A nanobody against a bacterial DUF1788 protein

The target is a bacterial protein containing a DUF1788 domain. Its sequence is: MSDWKRRLTQDLEPVLMADDPRPQISAYHDMPYAIFRYLPEHEFAVRQEVALLRTRLEQAGKRVTVISLARCLQEAFAREGLSMKRIMQAEKRTGTDRMVATVHGILSHRQPLDDLVAEHMPAEADPRRDVVFITRAGALFPFYRTSSLLEQLKGKVHVPSVLFYPGELDGAAGLRFMGVLDAEHNYRPKIF

The binder is a nanobody, whose starting sequence is: QVQLQESGGGLVQAGGSLRLSCTTSGFLFLIDSLSWFRQAPGEEREFVGAILLLEGGTDYADSVKGRFTISRDNAKNTFYLQMNSLKTEDTAVYYCAKGDADLDGRLVSTMDYWGQGTQVTVSS

Predicted complex (target, then binder):
Amino acid sequence: MSDWKRRLTQDLEPVLMADDPRPQISAYHDMPYAIFRYLPEHEFAVRQEVALLRTRLEQAGKRVTVISLARCLQEAFAREGLSMKRIMQAEKRTGTDRMVATVHGILSHRQPLDDLVAEHMPAEADPRRDVVFITRAGALFPFYRTSSLLEQLKGKVHVPSVLFYPGELDGAAGLRFMGVLDAEHNYRPKIF
Amino acid sequence: QVQLQESGGGLVQAGGSLRLSCTTSGFLFLIDSLSWFRQAPGEEREFVGAILLLEGGTDYADSVKGRFTISRDNAKNTFYLQMNSLKTEDTAVYYCAKGDADLDGRLVSTMDYWGQGTQVTVSS
């Protein structure tokens, strides 16, 4: 069994199956998030196993809500009246660095990503029955850091949530987004 | 509007190699996947392999693992299916298809756009 598959099924899953997963994933009541890390090259296989995990959780009586950050990115662009075609054309005209800064500004200020994520949280949320999977964090590369998203979600999330993180572990509590950005060492949620 | 065009099919002897191409409309779609399927006469379309355009991960059907490889040429918006150690059972029309990467890229029902297909015939 691969390392990430073992961590998913033997470490994370039992925590999410608990009556109240929150104490095992965060010491902070307004940040009930866990991080599940995996190498970006395993993304396809991880998605398949996460779908199976969702099924097992639902069979055990949990309600699993999946929030795709790729879809949130699309929603942010749509609310700005932007298409992927226009964004790619702007990159060719102005260069990658300017396009990245523009998308970052949209997600930080004009259509805040944390607000879009919060809009997709389950209605009538029950922290003993609801589990949220936040997926497709790779779509944020290189526009927006996941650490910023988790900080901005403070106080907006009240059910156990897992961020599926494509990246490499750096020391005990650091993570390198997509394996390429400088490590961030201030992650307070449990990293599986 | 996405357009997909396969090329590179043909006749090849068993044990040989062939490289298929799928040329796209020239756009990078951060949320899209590209999948290869094949269809032999009288059979349903069968998943061959997929690549996630954003994350770069690949997956393959068990019947082709280790023999087929999907790759991408970002400069030309072209995707390749390198087929090695071909068997007569690989004879089929091969299709590239584009779907939403949030959906299961192994399922025909999740594909938005299909190419016209290219015939691969593997002789004994």

The site on the target is mostly helical. It includes the basic residues Arg47, Arg71 and Arg136, the polar Ser68 and Gln74, and nonpolar residues such as Phe44, Phe77 and Met84. The nanobody meets it with all three binding loops, CDR1, CDR2 and CDR3. Residues are numbered sequentially along each chain, not by an antibody scheme.

All structures and effects of mutations described here are computed predictions, not measurements. Each step alters the template, meaning the best design so far, and is judged against it.

The first step combines F27W and R106L. Binder Phe27, in CDR1, rests on target Met88, while binder Arg106, in CDR3, lies against target Gln48. The pair appears detrimental to predicted binding and is set aside. The variant cannot be placed reliably on the target, and either the larger ring or the loss of the long, charged arginine could be responsible.

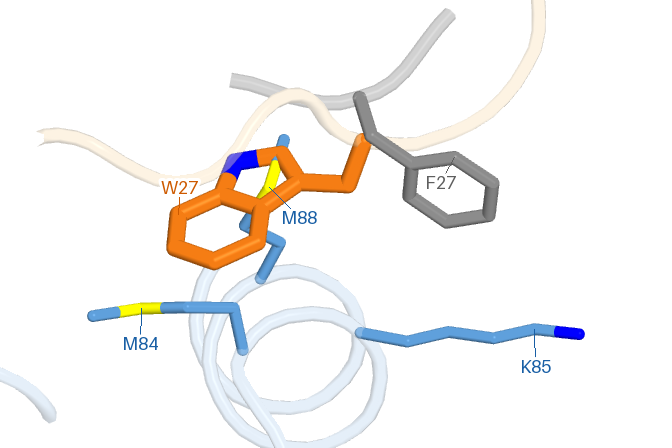
F27W is overlaid on the template's pose near target Met84, Lys85 and Met88, with the old side chain gray, the new one orange and target residues blue. Each close-up shows one of several predicted models, with close polar atoms joined by dashes; the text goes by what most predictions agree on, which may be fewer bonds.

The next mutation, T58I, replaces a CDR2 threonine that only grazes target Phe44. Should the binder carry it, affinity is expected to hold roughly steady, so the template keeps its threonine. The variant's pose is uncertain, and nothing suggests that extra nonpolar surface is useful at this margin.

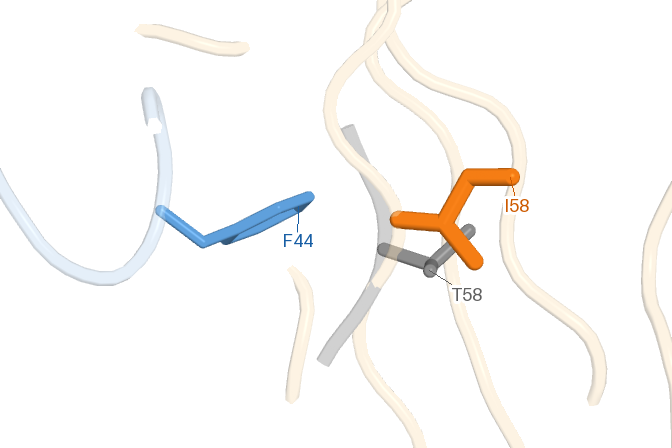
T58I is shown beside target Phe44.

A50F and E55R then alter CDR2 together. Binder Ala50 touches target Phe44, and binder Glu55 forms salt bridges with target Arg47 and Arg136 while lying near the like-charged Glu43. Carrying both mutations, the binder is impaired in predicted binding relative to the template. No dependable pose emerges. Charge reversal beside two arginines is a plausible cost, but so is crowding by the new ring.

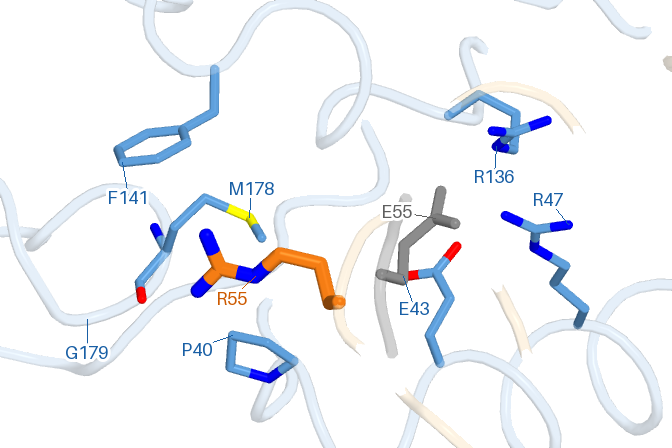
E55R is overlaid on the template's pose among target residues including Glu43, Arg47 and Arg136.

Another step pairs G57E with D102E. Binder Gly57 has only glancing contact with target Phe44. Binder Asp102, in CDR3, hydrogen bonds to target Ser68, lies against Arg71 and forms salt bridges with Arg71 and Arg136. The combination appears harmful to modelled binding and is dropped. Its contacts are unresolved. Glutamate keeps the charge at 102 but reaches farther, while replacing glycine adds bulk and restricts the backbone, and either could matter.

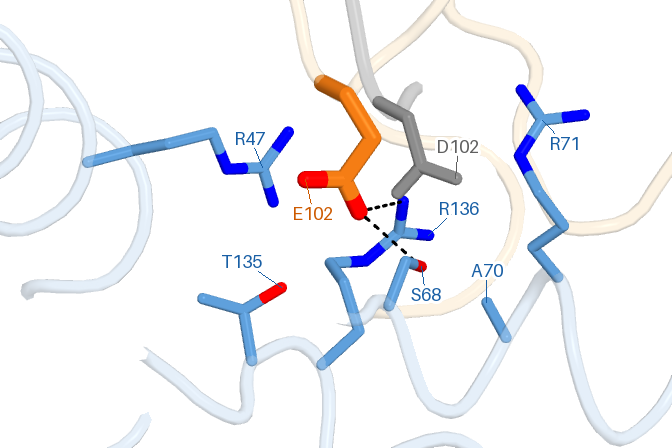
D102E is shown with nearby target residues, including Ser68, Arg71 and Arg136.

E55F changes only the binder glutamate that pairs with target Arg47 and Arg136. With this mutation, affinity is predicted to fall, and the template stands. Although the variant has no trustworthy pose, the loss can be assigned to position 55. The likely reason is that a phenyl ring cannot replace a carboxylate as a partner for arginine.

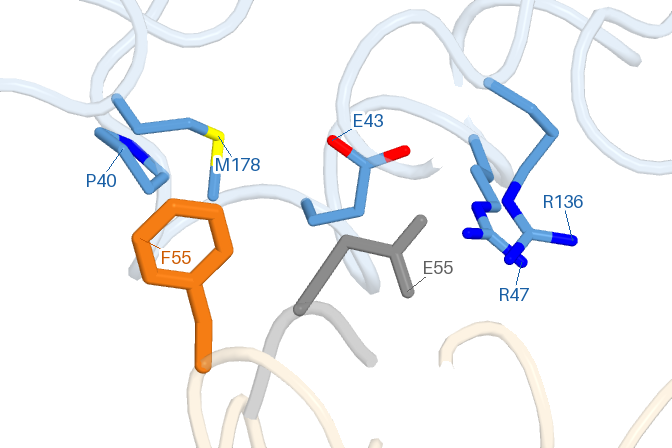
E55F is laid onto the template's pose near target Glu43, Arg47, Arg136 and Met178.

E55D and D102N modify both binder acids that reach target Arg136, the first also pairing with Arg47 and the second with Arg71. Carrying them, the binder is computed to bind less well than the template. Its placement is doubtful. Aspartate shortens the reach at 55 and asparagine removes the charge at 102, so either might weaken the salt bridges.

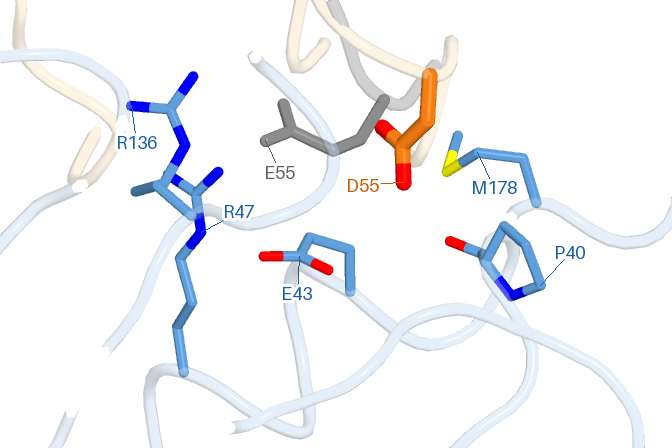
E55D is superimposed on the template's pose beside target Glu43, Arg47 and Arg136.

D102N is next combined with L54H. Binder Leu54 lies over target Gly138 and Ala139, while binder Asp102 engages target Ser68, Arg71 and Arg136. These mutations appear unfavorable for predicted binding, and neither is kept. No reliable structure explains the result. Suspicion falls on D102N, common to this pair and the previous one, but it is not tested alone, and a polar histidine may also be a poor substitute for leucine.

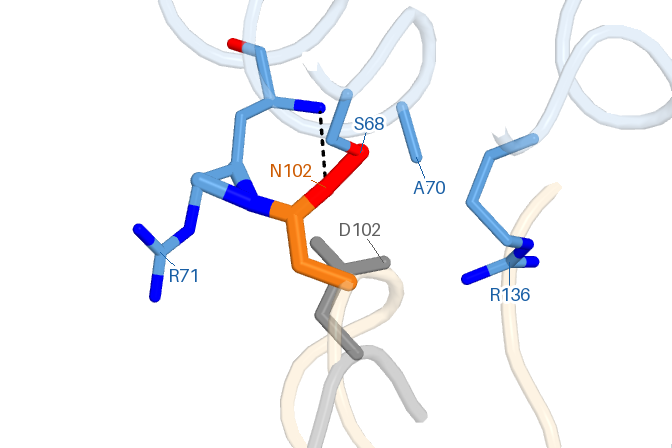
D102N is shown with target Ser68, Ala70, Arg71 and Arg136.

D102Y, on its own, puts an aromatic ring in place of the same aspartate, the partner of target Ser68, Arg71 and Arg136. Should the binder carry it, predicted affinity stays about the same, and the template is retained. The pose shifts, and the tyrosine settles against target Phe44 and Arg47. Binder Phe29 gains contact with target Pro142, and binder Leu30 with Leu73 and Phe77, while binder Ile31 leaves target Ala70 and Gln74, and binder Leu54 leaves Ala139. New packing seems to offset the lost interactions, so an acid at 102 is not indispensable.

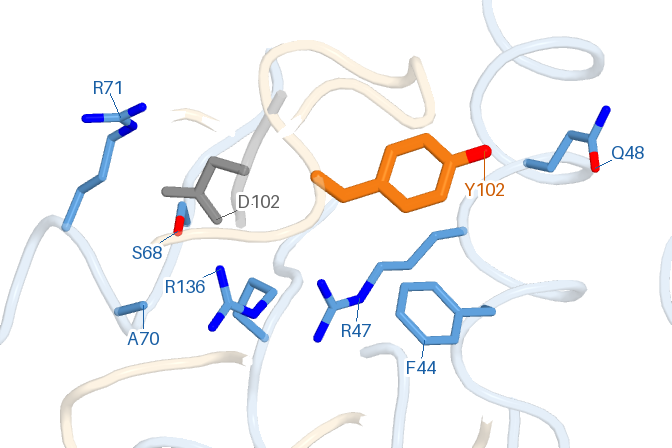
D102Y is shown among target residues including Phe44, Arg47, Arg71 and Arg136.

I31V and A101G each remove one carbon. Binder Ile31 sits against target Ala70 and Gln74, and binder Ala101 makes a backbone hydrogen bond to target Arg47. The pair appears beneficial to predicted binding, and this variant becomes the template. In a shifted pose, Gly101 keeps its hydrogen bond, while Val31 touches target Ala70, Arg71 and Gln74 and adds a backbone hydrogen bond to Arg136. Binder Leu30 now reaches target Leu73 and Phe77, and binder Glu55 takes over from Leu54 against target Gly138. Smaller residues may let the loops seat more closely, though this step does not separate their contributions.

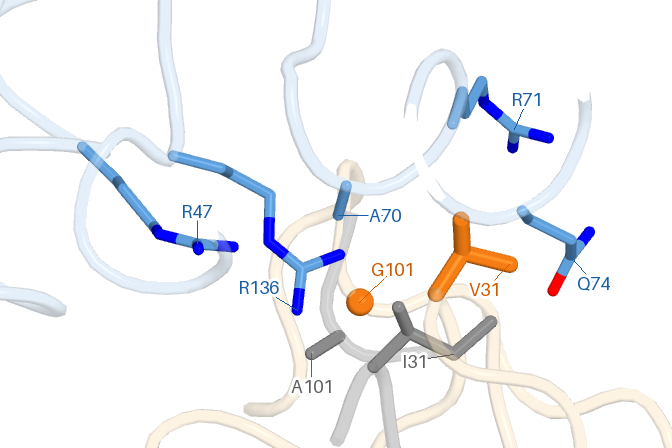
I31V and A101G are shown with target Arg47, Ala70, Arg71, Gln74 and Arg136.

F29N exchanges a CDR1 ring that leans on target Gln74 for a small amide. With this mutation, affinity is expected to rise, and it is carried forward. Asn29 still contacts Gln74, and binder Phe27 gains a contact with target Lys85. A compact polar residue may suit the neighboring glutamine better, although the contacts explain the gain only in part.

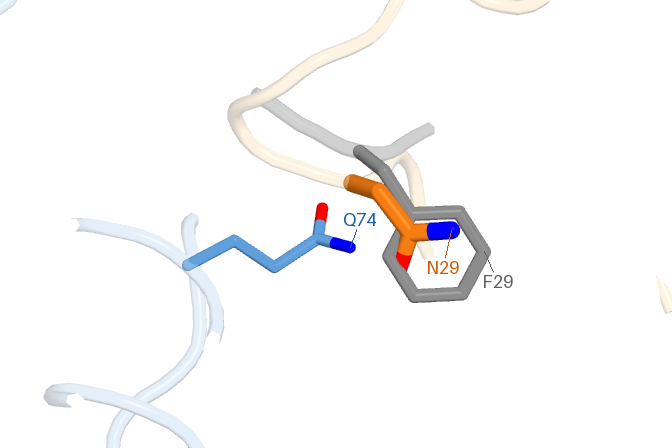
F29N is shown beside target Gln74.

L30F and G105V enlarge residues in two loops. Binder Leu30 lies against target Leu73, Gln74, Phe77 and Met84, with a backbone hydrogen bond to Gln74, whereas binder Gly105 has no consistent partner. Carrying both, the binder is improved in modelled binding and becomes the template. Phe30 preserves the leucine's contacts and extends to target Ile87, and Val105 meets target Phe44. Binder Ala50 and Arg106 lose touch with target Phe44 and Gln48, respectively. Better coverage of nonpolar surface probably accounts for the gain, which could come from either mutation or both.

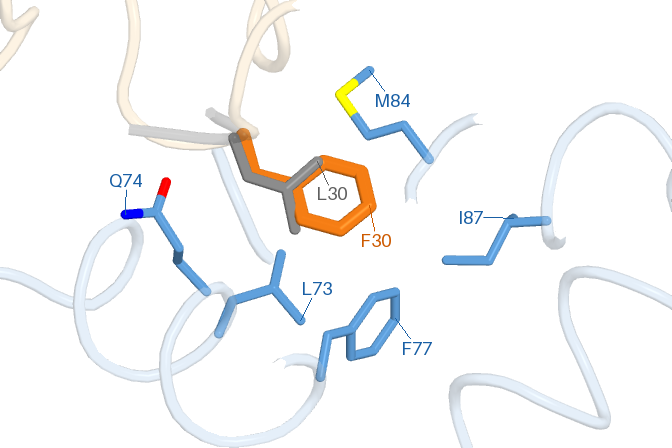
L30F is shown with target Leu73, Gln74, Phe77, Met84 and Ile87.

V31I restores the starting residue where the binder's valine touches target Ala70, Arg71 and Gln74 and makes backbone hydrogen bonds to Gln74 and Arg136. The mutation appears detrimental to computed binding, so valine stays. Isoleucine loses the Ala70 contact and the hydrogen bond to Gln74. Its extra carbon seems to hold the loop off the helix, which supports a preference for valine in this template.

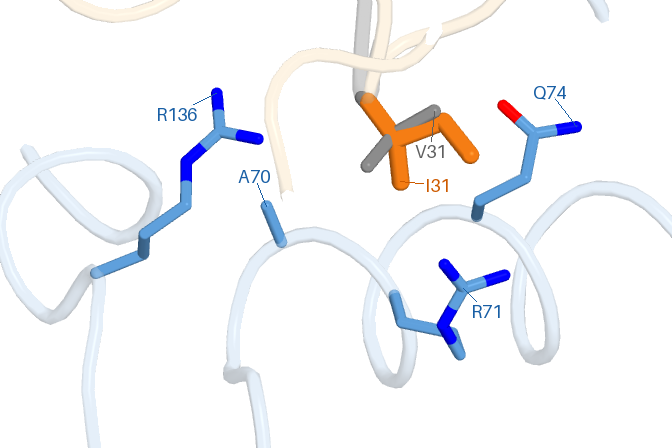
V31I is shown with target Ala70, Arg71, Gln74 and Arg136.

E55Q removes a charge with little change in shape. Binder Glu55 now forms a salt bridge with target Arg136 and rests on Gly138 and Ala139, still close to Glu43. Should the binder carry glutamine, its predicted affinity falls sharply, and the template is unchanged. Gln55 keeps the packing but offers Arg136 only a hydrogen bond. Binder Val31 loses its backbone bond to that arginine, and binder Leu52 comes into contact with it. The salt bridge apparently outweighs any repulsion from target Glu43.

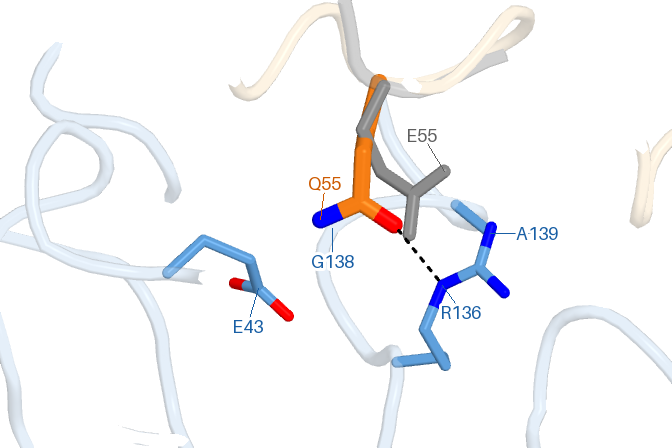
E55Q is shown with target Glu43, Arg136, Gly138 and Ala139.

N29Y and D102G are made together. Binder Asn29 touches target Gln74, and binder Asp102 bonds with target Ser68, Arg71 and Arg136. Carrying the pair, the binder is greatly impaired in predicted binding, and both are discarded. No pose can be assigned with confidence. Tyrosine returns a ring to a position where asparagine outranks phenylalanine, and glycine gives up the salt bridges without the substitute packing seen with D102Y. Both may contribute.

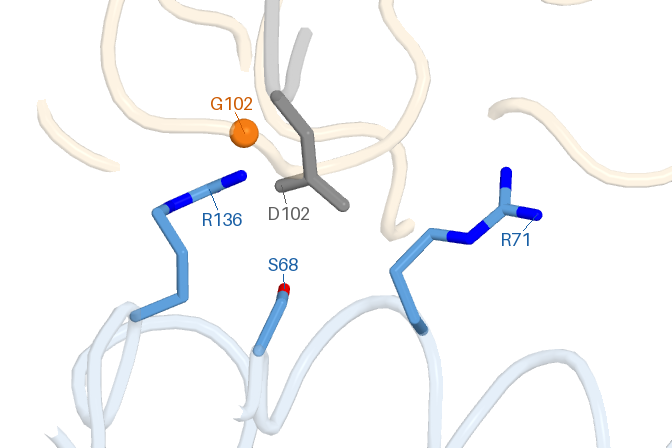
D102G is shown with target Ser68, Arg71 and Arg136.

F27M substitutes a flexible chain for the binder ring that rests on target Lys85. It appears largely inconsequential for predicted binding and is not adopted. Met27 touches target Ser83 instead, and binder Leu52 gains contact with target Arg136. One peripheral contact seems to serve about as well as another.

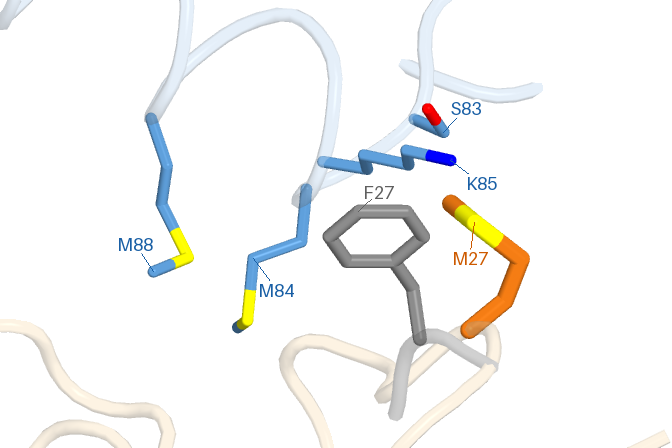
F27M is shown with target Ser83, Met84, Lys85 and Met88.

E55H places an imidazole where the binder's glutamate pairs with target Arg136 and covers Gly138 and Ala139. With histidine here, affinity is expected to drop steeply, so glutamate remains. His55 contacts target Phe141 in place of those partners, and the backbone hydrogen bond to Arg136 passes from binder Val31 to Gly101. As with glutamine and phenylalanine, the missing negative charge is the probable cause.

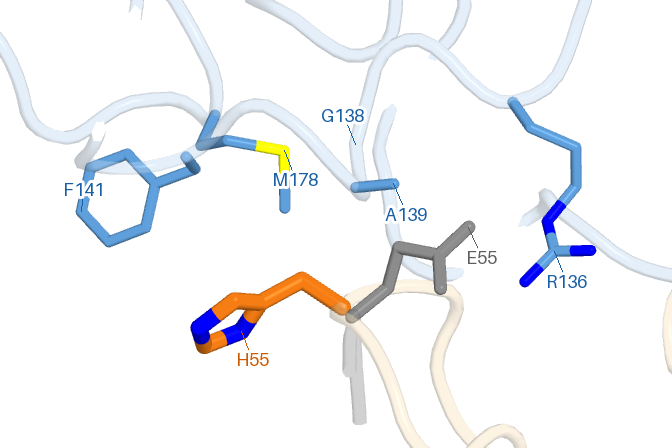
E55H is shown with target Arg136, Gly138, Ala139, Phe141 and Met178.

The best design overall carries F29N, L30F, I31V, A101G and G105V. It ranks far above the start in predicted binding, and its interface is modelled with confidence. Its sequence is: QVQLQESGGGLVQAGGSLRLSCTTSGFLNFVDSLSWFRQAPGEEREFVGAILLLEGGTDYADSVKGRFTISRDNAKNTFYLQMNSLKTEDTAVYYCAKGDGDLDVRLVSTMDYWGQGTQVTVSS

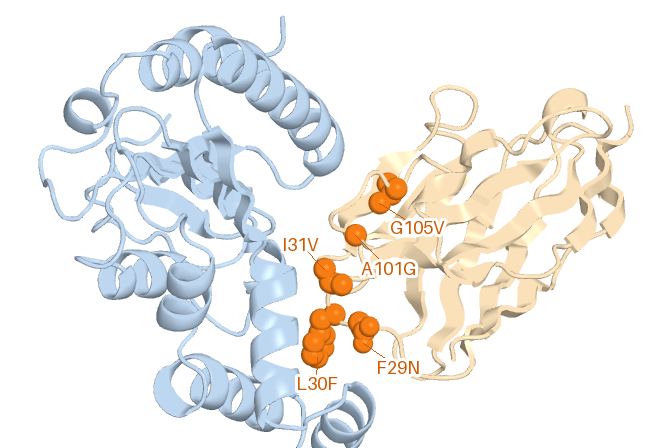
The final complex is shown with the target pale blue, the binder pale orange and the side chains that differ from the start as orange spheres.

The predictions favor a binder that meets the target's arginines with acids. The clearest requirement is glutamate at binder position 55, facing target Arg136. Binder Asp100 pairs with target Arg71, though it is never varied, and binder Asp102 spans both arginines, though tyrosine there fares about as well in the starting design through a different pose.

Around these charges, the favored binder fits closely against the helices. It has valine at 31 beside target Ala70 and Gln74, and a small polar asparagine at 29. It also sets Phe30 against the target's Leu73, Phe77, Met84 and Ile87, Val105 against Phe44, and Gly101 beside Arg47, each supported only as half of a pair of mutations. Binder position 27 accepts phenylalanine or methionine. The predictions argue against extra bulk at 31, a return to phenylalanine at 29, changes at 102 that bring no compensating contact, and above all the loss of the negative charge at 55.